Substitutions in a minibinder against a bacterial DUF2384 protein

The target was a bacterial DUF2384 domain-containing protein, with this sequence: MSIQARVARGDLRAYEDSVRLTPPELVERLRDLLGAKLVAYLGSVQETRAVRQWADAADRRTPSTEVLNRLRMAYRIAALLRGKDSAAVVQAWFQGMNPRLDDLAPARLLREGDLEQVGAAILAAARAFAAAG

The starting design was a minibinder of 66 residues: MTEKEIKEAIKEIAKELAREYVKQYPDERPREIIALIIEKIPEKFWPYGGFELDYELILEFVKEAQ

Backbone model:
């Protein structure tokens, strides 16, 4: 099996999980992958308390549909990368300026970008990072 | 500090840490060493404090130290 086929299979699995998980489950797992501060940044909230509330199935607070879509994309990418690299490596990738993304950090694009326009580029950059090993 | 001053401080810190960590972990993958470096950079320099890290520059420092 080629490296590209392995990465594509990992991306498919991460995507399936991202749409299957309930919002609290998604936020809980994303926090485990990226840490509460980075999830708060991605979700456009100032305090990690909001992330804890989103992750609590007993709490009725949930991210807006737009924020949830951003968090699903972040989860898809983080889960794909985590299949081969440590959480620390994945978190560093999210926060660093990326030449494939016009020297913007993936986390900034996920938080602020128009996902219909930039989502494919972010995913391509993530798949390239996963393949390079 | 200005954005320029922060970027220069990060560059200096990352270059010094790259030399130190490559010496300590001579067989470690560059991306693992970068993760260690990024964890040591003061939080005030991170994107939540207003500035993104230059991942490719840090990678270059790690490769040069190897």
């Amino acid at each position: 099996m080629s490296i590209q086929a392995r990465v594509a299979r990992g991306d498919l699995r991460a995507y399936e999980d991202s749409v299957r998980l309930t919002p609290p489950e998604l936020v809980e797992r994303l926090r485990d992958l990226l840490g509460a501060k980075l999830v708060a940044y991605l979700g456009s909230v100032q305090e990690t308390r909001a992330v804890r509330q989103w992750a609590d199935a007993a709490d009725r607070r949930t991210p807006s549909t737009e924020v949830l879509n951003r968090l699903r994309m972040a989860y898809r990418i983080a889960a794909l990368l985590r299949g081969k690299d440590s959480a620390a490596v994945v978190q560093a990738w999210f926060q660093g300026m990326n030449p494939r993304l016009d020297d913007l950090a993936p986390a900034r694009l996920l938080r602020e970008g128009d996902l219909e326009q930039v989502g494919a580029a972010i995913l391509a950059a993530a798949r390239a990072f996963a393949a390079a090993g | 500090m200005t954005e320029k001053e922060i970027k220069e401080a990060i560059k200096e810190i990352a270059k010094e840490l790259a030399r130190e960590y490559v010496k300590q972990y001579p067989d470690e993958r560059p991306r693992e060493i970068i993760a260690l470096i990024i964890e040591k950079i003061p939080e005030k320099f991170w994107p939540y404090g207003g500035f993104e890290l230059d991942y490719e520059l840090i990678l270059e420092f790690v490769k040069e130290a190897q």

All structures and binding outcomes described here were predicted by computer, and none was measured in an experiment.

The first mutant changed A to F at position 35, in the binder's second helix, where the alanine rested against the target's A88 and V89. Computed binding went down sharply, and the mutant could not be placed on the target with confidence. A phenyl ring probably needed more room than this close approach of two helices allowed.

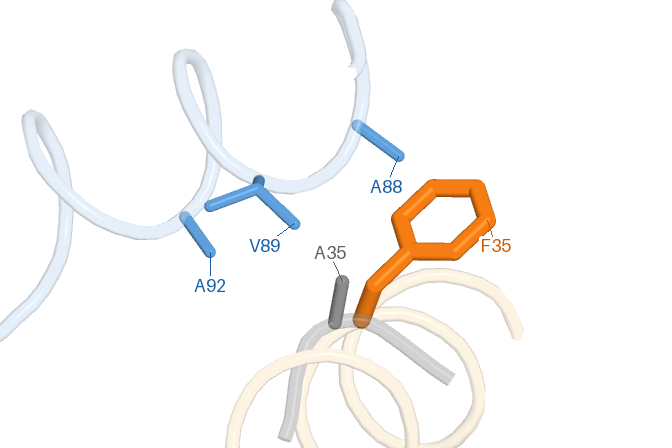
A to F at position 35, with the old side chain in gray, the new one in orange and the target's A88, V89 and A92 in blue. These views use one predicted model apiece and draw its polar contacts as dashes; the text follows the consensus of the predictions, so the two can differ.

The binder's R29, in a loop, formed a salt bridge with the target's D85 and a hydrogen bond to the backbone of G133. With R to M at position 29, predicted binding was reduced. No reliable bound structure emerged, but methionine has neither a charge nor a side-chain hydrogen bond donor, so it presumably gave up both interactions.

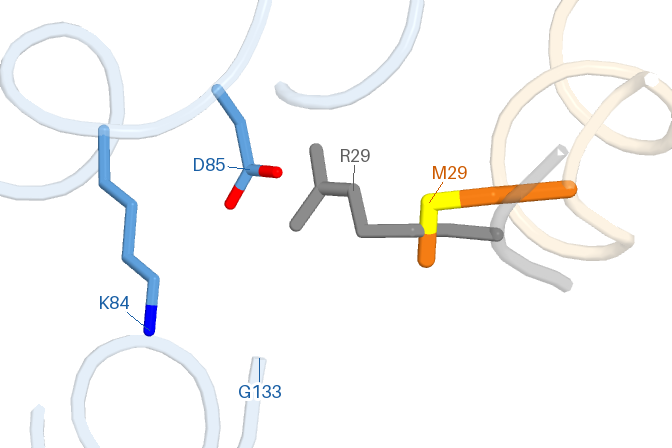
R to M at position 29, beside the target's K84, D85 and G133.

In the binder's third helix, Y to E at position 55 replaced a ring that lay against the target's A92 and G96. This mutant underperformed the starting design in silico, and its placement was uncertain. Such small target residues leave a shallow surface that an aromatic ring can cover, and a charged glutamate was likely a poor substitute.

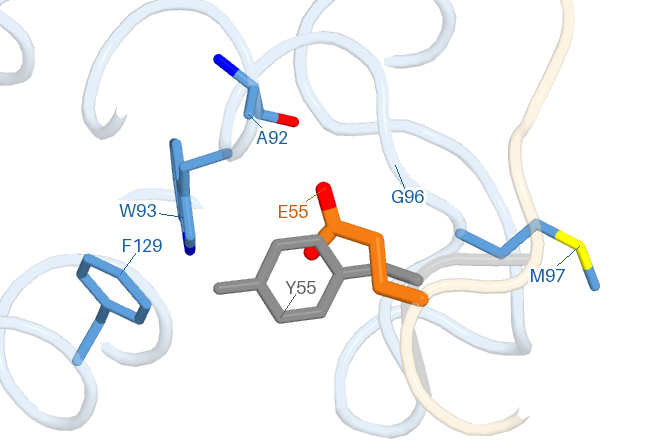
Y to E at position 55, with the target's A92, W93, G96, M97 and F129.

Next came R to E at position 31, in the second helix. The arginine formed a salt bridge with the target's D85, lay against V89, F129 and G133, and hydrogen-bonded to the backbone of F129. Computed binding went down, with no dependable model of the complex. Reversing the charge plausibly turned attraction to D85 into repulsion, besides removing the arginine's reach.

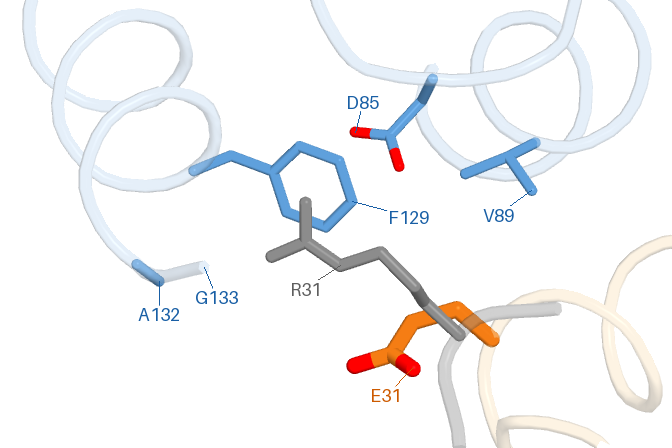
R to E at position 31, among the target's D85, V89, F129, A132 and G133.

The binder's Y48 touched the target's L38 and Y41 from the second helix. Changing Y to Q at position 48 left predicted binding essentially unchanged, and the substitution was not kept. The glutamine made no lasting contact, while the binder's L53 gained a backbone hydrogen bond with the target's Q95. Either the tyrosine contributed little or the new bond offset its removal.

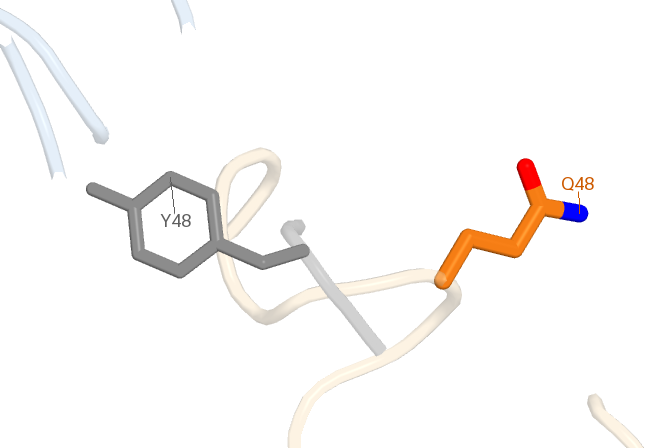
Y to Q at position 48, with the old binder overlaid on the new pose and no target residue near enough to draw.

Another mutant changed R to Q at position 31, again replacing the arginine that reached the target's D85, V89, F129 and G133. The result was a predicted loss, and the binding geometry was left unclear. Since glutamine is neutral, repulsion could not explain both results here. The arginine's own charge and contacts seemed to matter.

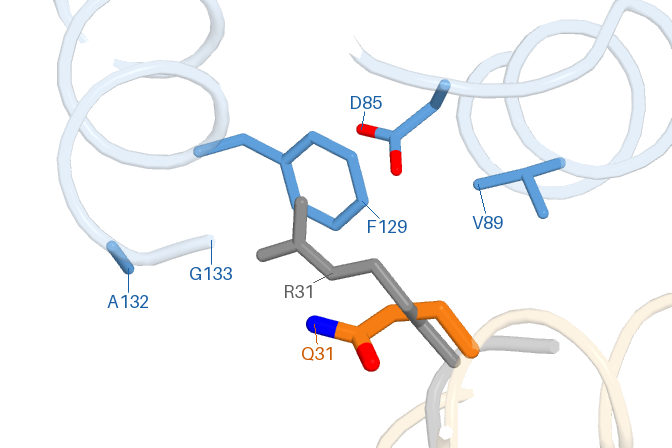
R to Q at position 31, with the target's D85, V89, F129 and G133.

Two substitutions were then combined, R to K at position 29 and E to I at position 43. The binder's R29 had engaged the target's D85 and G133, and its E43 had formed a salt bridge with the target's K37. The pair underperformed in silico and gave no trustworthy pose. Lysine keeps the charge but may not reproduce arginine's hydrogen bonding, although either substitution could have been responsible.

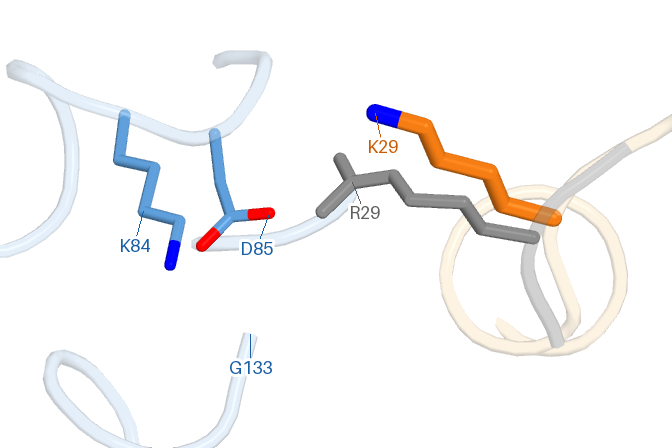
R to K at position 29, near the target's K84, D85 and G133.

Still on the starting design, G to F at position 50 altered a loop residue that had no stable contact with the target. Predicted binding was improved, and this became the best design so far. The new ring settled against the target's L38, Y41, Q95 and A107, and the binder's L53 gained a backbone hydrogen bond with Q95. That bond had also appeared in the position 48 mutant without a net benefit, so covering a largely hydrophobic patch was the likelier cause.

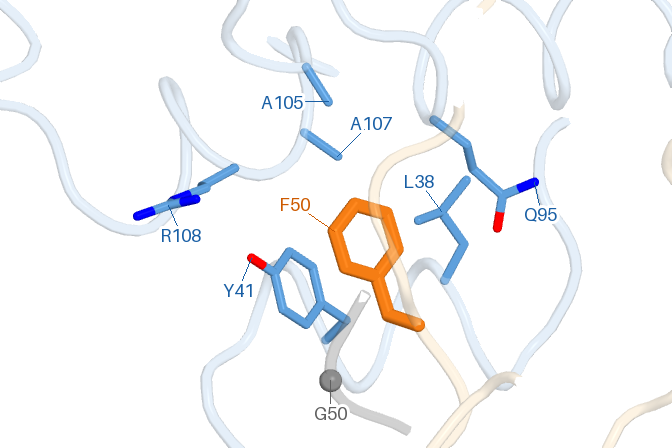
G to F at position 50, with the old binder overlaid on the new pose, near the target's L38, Y41, Q95 and A107.

With F50 in place, the next substitution was E to I at position 52, in the same loop. The glutamate touched the target's M97, A105 and R108, with a hydrogen bond to the A105 backbone and a salt bridge to R108. The modelled interface deteriorated badly. Isoleucine only grazed M97, and the bond between the binder's L53 and the target's Q95 disappeared, though the binder's F51 now leaned on R108. The site apparently called for a carboxylate, whose polar bonds a hydrocarbon cannot make.

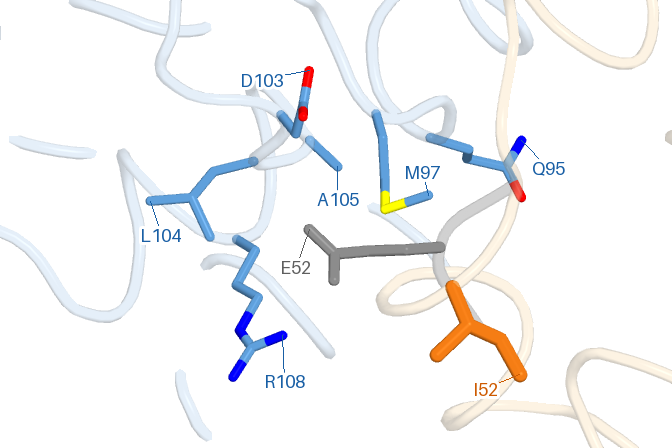
E to I at position 52, with the target's Q95, M97, A105 and R108.

The binder's E28 sat in the loop beside R29 and made no persistent contact with the target. With E to K at position 28, computed binding went up greatly, and the substitution was carried forward with F50. The lysine had no regular partner on the target either, but the binder's E32 no longer sat close to the like-charged D85 of the target. Direct contacts did not explain the result. One possibility is that a less negative binder surface approached D85 more easily.

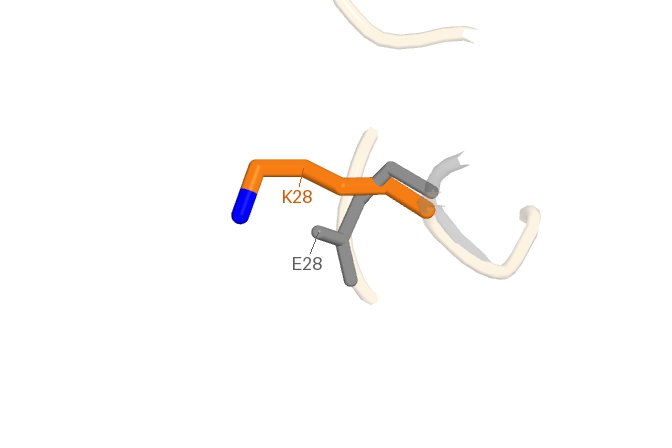
E to K at position 28, with no target residue close enough to be shown.

The following mutant paired P to N at position 42 with E to Q at position 56. The proline, in the second helix, had no steady hold on the target, while the glutamate, in the third, touched the target's P99. Together they brought a large predicted gain, and both joined the best design so far. N42 hydrogen-bonded to the target's Q95, Q56 stayed against P99, and the salt bridge from the binder's E43 to the target's K37 was lost. The new bond, the removal of a proline from a helix or the removal of a negative charge could each have helped, but neither substitution was tested alone.

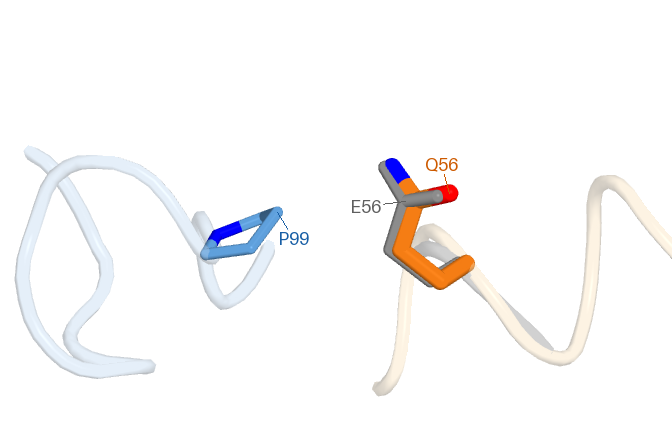
E to Q at position 56, next to the target's P99.

On that background, A to S at position 35 was combined with F to Y at position 51. The alanine touched the target's A88 and V89, and the phenylalanine's backbone hydrogen-bonded to the target's Q95. Computed binding stayed about level, and neither substitution was adopted. Both new residues kept the old contacts, probably because serine is nearly as small as alanine and a backbone bond need not depend on the side chain.

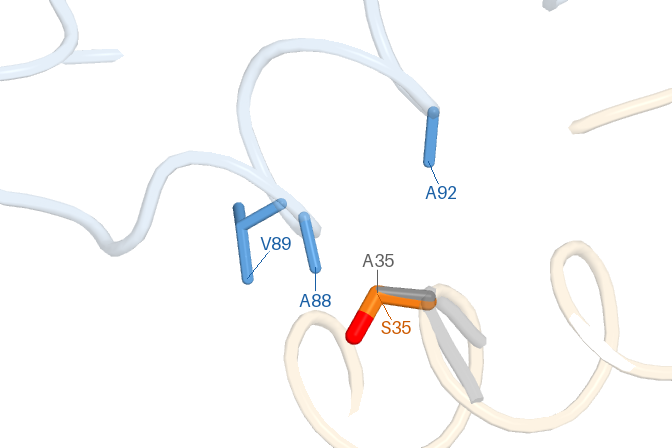
A to S at position 35, facing the target's A88, V89 and A92.

The substitution of D to A at position 54 shortened a loop residue that lay against the target's M97. Predicted binding was greatly reduced. Alanine scarcely reached M97, the binder's W46 and F51 lost their contacts with the target's Q95, and its E52 lost the hydrogen bond to A105. A new backbone bond between the binder's Y55 and M97 did not compensate. Such scattered effects suggested that the aspartate helped shape the loop, perhaps by capping the start of the third helix.

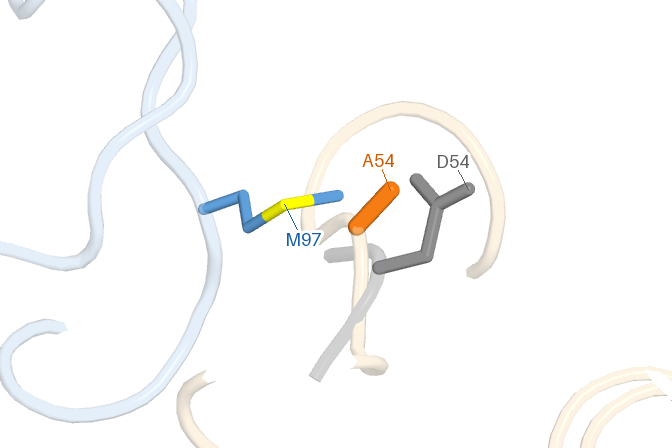
D to A at position 54, beside the target's M97.

The alanine facing the target's A88 and V89 was varied again, with A to M at position 35. This mutant underperformed the best design so far by a wide margin in silico. Methionine touched both residues and A92 as well, but the binder's R29 lost its bonds to D85 and G133, and its R31 came away from V89. The longer side chain probably wedged the helices apart, consistent with serine being tolerated and phenylalanine not.

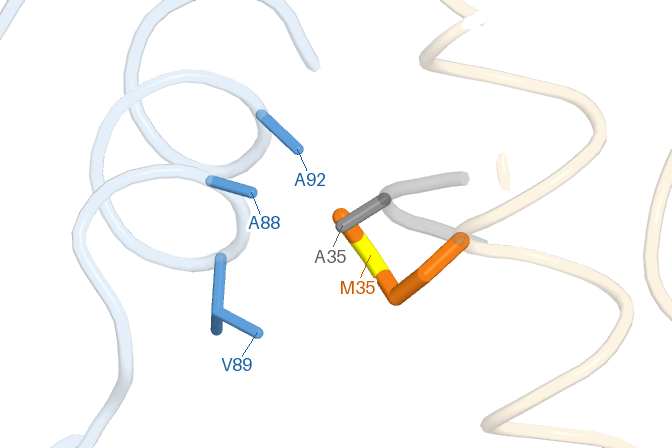
A to M at position 35, opposite the target's A88, V89 and A92.

Changing E to D at position 52 trimmed one carbon from the side chain that contacted the target's M97, A105 and R108. Predicted binding was about the same, so the glutamate stayed. Aspartate preserved the packing, the hydrogen bond and the salt bridge, and the binder's F50 picked up a contact with R108. Set beside the isoleucine result, this suggested that the acidic group mattered more than its exact reach.

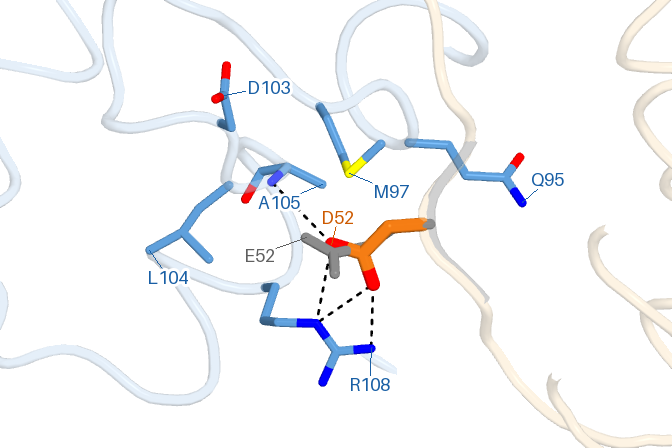
E to D at position 52, among the target's M97, L104, A105 and R108.

With R to L at position 31, a hydrophobic residue replaced the arginine that paired with the target's D85 and lay along V89, F129 and G133. Computed binding fell steeply. Leucine made only glancing contact with D85 and V89. The binder's R29 also lost both its bonds and its A35 parted from V89, although F50 gained a contact with the target's R108. Acidic, neutral polar and hydrophobic replacements had now all fallen short, which pointed to a need for arginine's length, charge and hydrogen bonding.

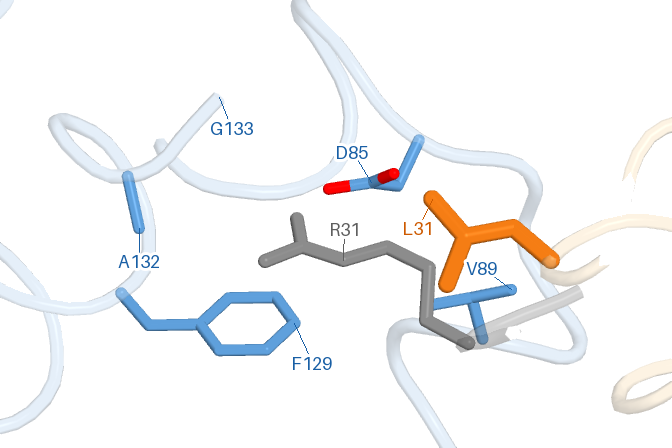
R to L at position 31, near the target's D85, V89, F129 and G133.

The binder's N42 hydrogen-bonded to the target's Q95, and N to Y at position 42 put an aromatic ring in its place. The modelled interface deteriorated. Tyrosine rested against Q95 without the hydrogen bond, the binder's W46 lost contact with the target's L38 and Q95, and the backbone bond from F51 to Q95 vanished. The ring may have crowded a spot better suited to a compact polar group.

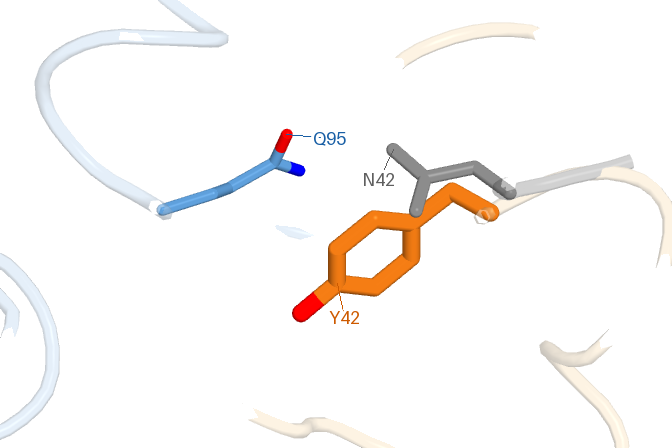
N to Y at position 42, next to the target's Q95.

The substitution of F to Q at position 51 changed a loop residue that bonded to the target's Q95 through its backbone. Computed binding hardly moved, and the phenylalanine was retained. Glutamine kept the bond, as tyrosine had, so the side chain seemed to matter little. The binder's W46 lost its contact with Q95, suggesting that this contact alone was dispensable.

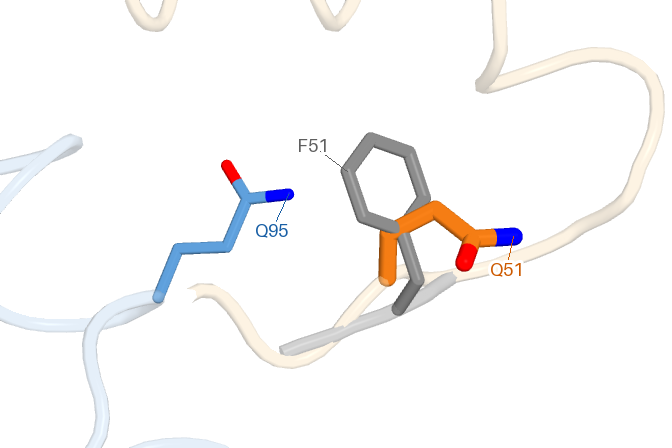
F to Q at position 51, with the target's Q95.

The best design overall carried E to K at position 28, P to N at position 42, G to F at position 50 and E to Q at position 56. It far outperformed the starting design in silico, and its interface was predicted with confidence.

Its sequence was: MTEKEIKEAIKEIAKELAREYVKQYPDKRPREIIALIIEKINEKFWPYGFFELDYQLILEFVKEAQ

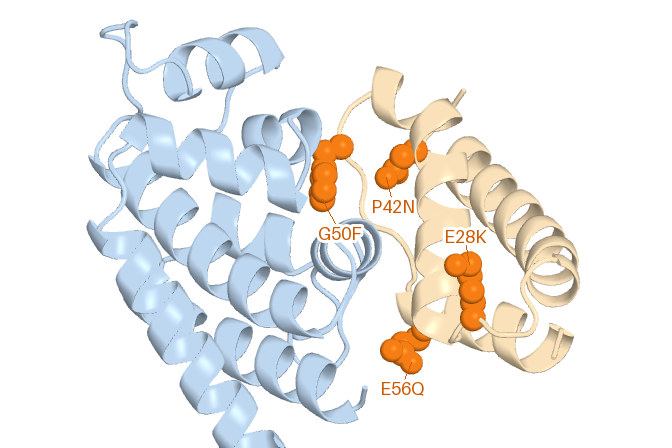
The whole final complex, with the target in pale blue, the binder in pale orange and the side chains that differ from the start as orange spheres.

Against this target, the predictions favored arginines at binder positions 29 and 31, directed at the target's D85 and the backbone of F129 and G133. They also preferred lysine to glutamate at nearby position 28, even without a direct contact. Position 35 needed a small side chain, alanine or serine, to fit against the target's A88 and V89.

Further along the binder, the models favored phenylalanine at position 50 over the target's L38 and Y41, an acidic residue at 52 for the target's R108 and A105 backbone, aspartate at 54 beside M97, and tyrosine at 55 over A92 and G96. Asparagine at 42, bonded to the target's Q95, and glutamine at 56 were favored as a pair, while binder positions 48 and 51 tolerated the substitutions tried. The changes to avoid, by these predictions, were bulk at 35 or 42, replacing either arginine, a hydrophobic residue in place of the acid at 52, trimming 54 to alanine, and exchanging the ring at 55 for a negative charge.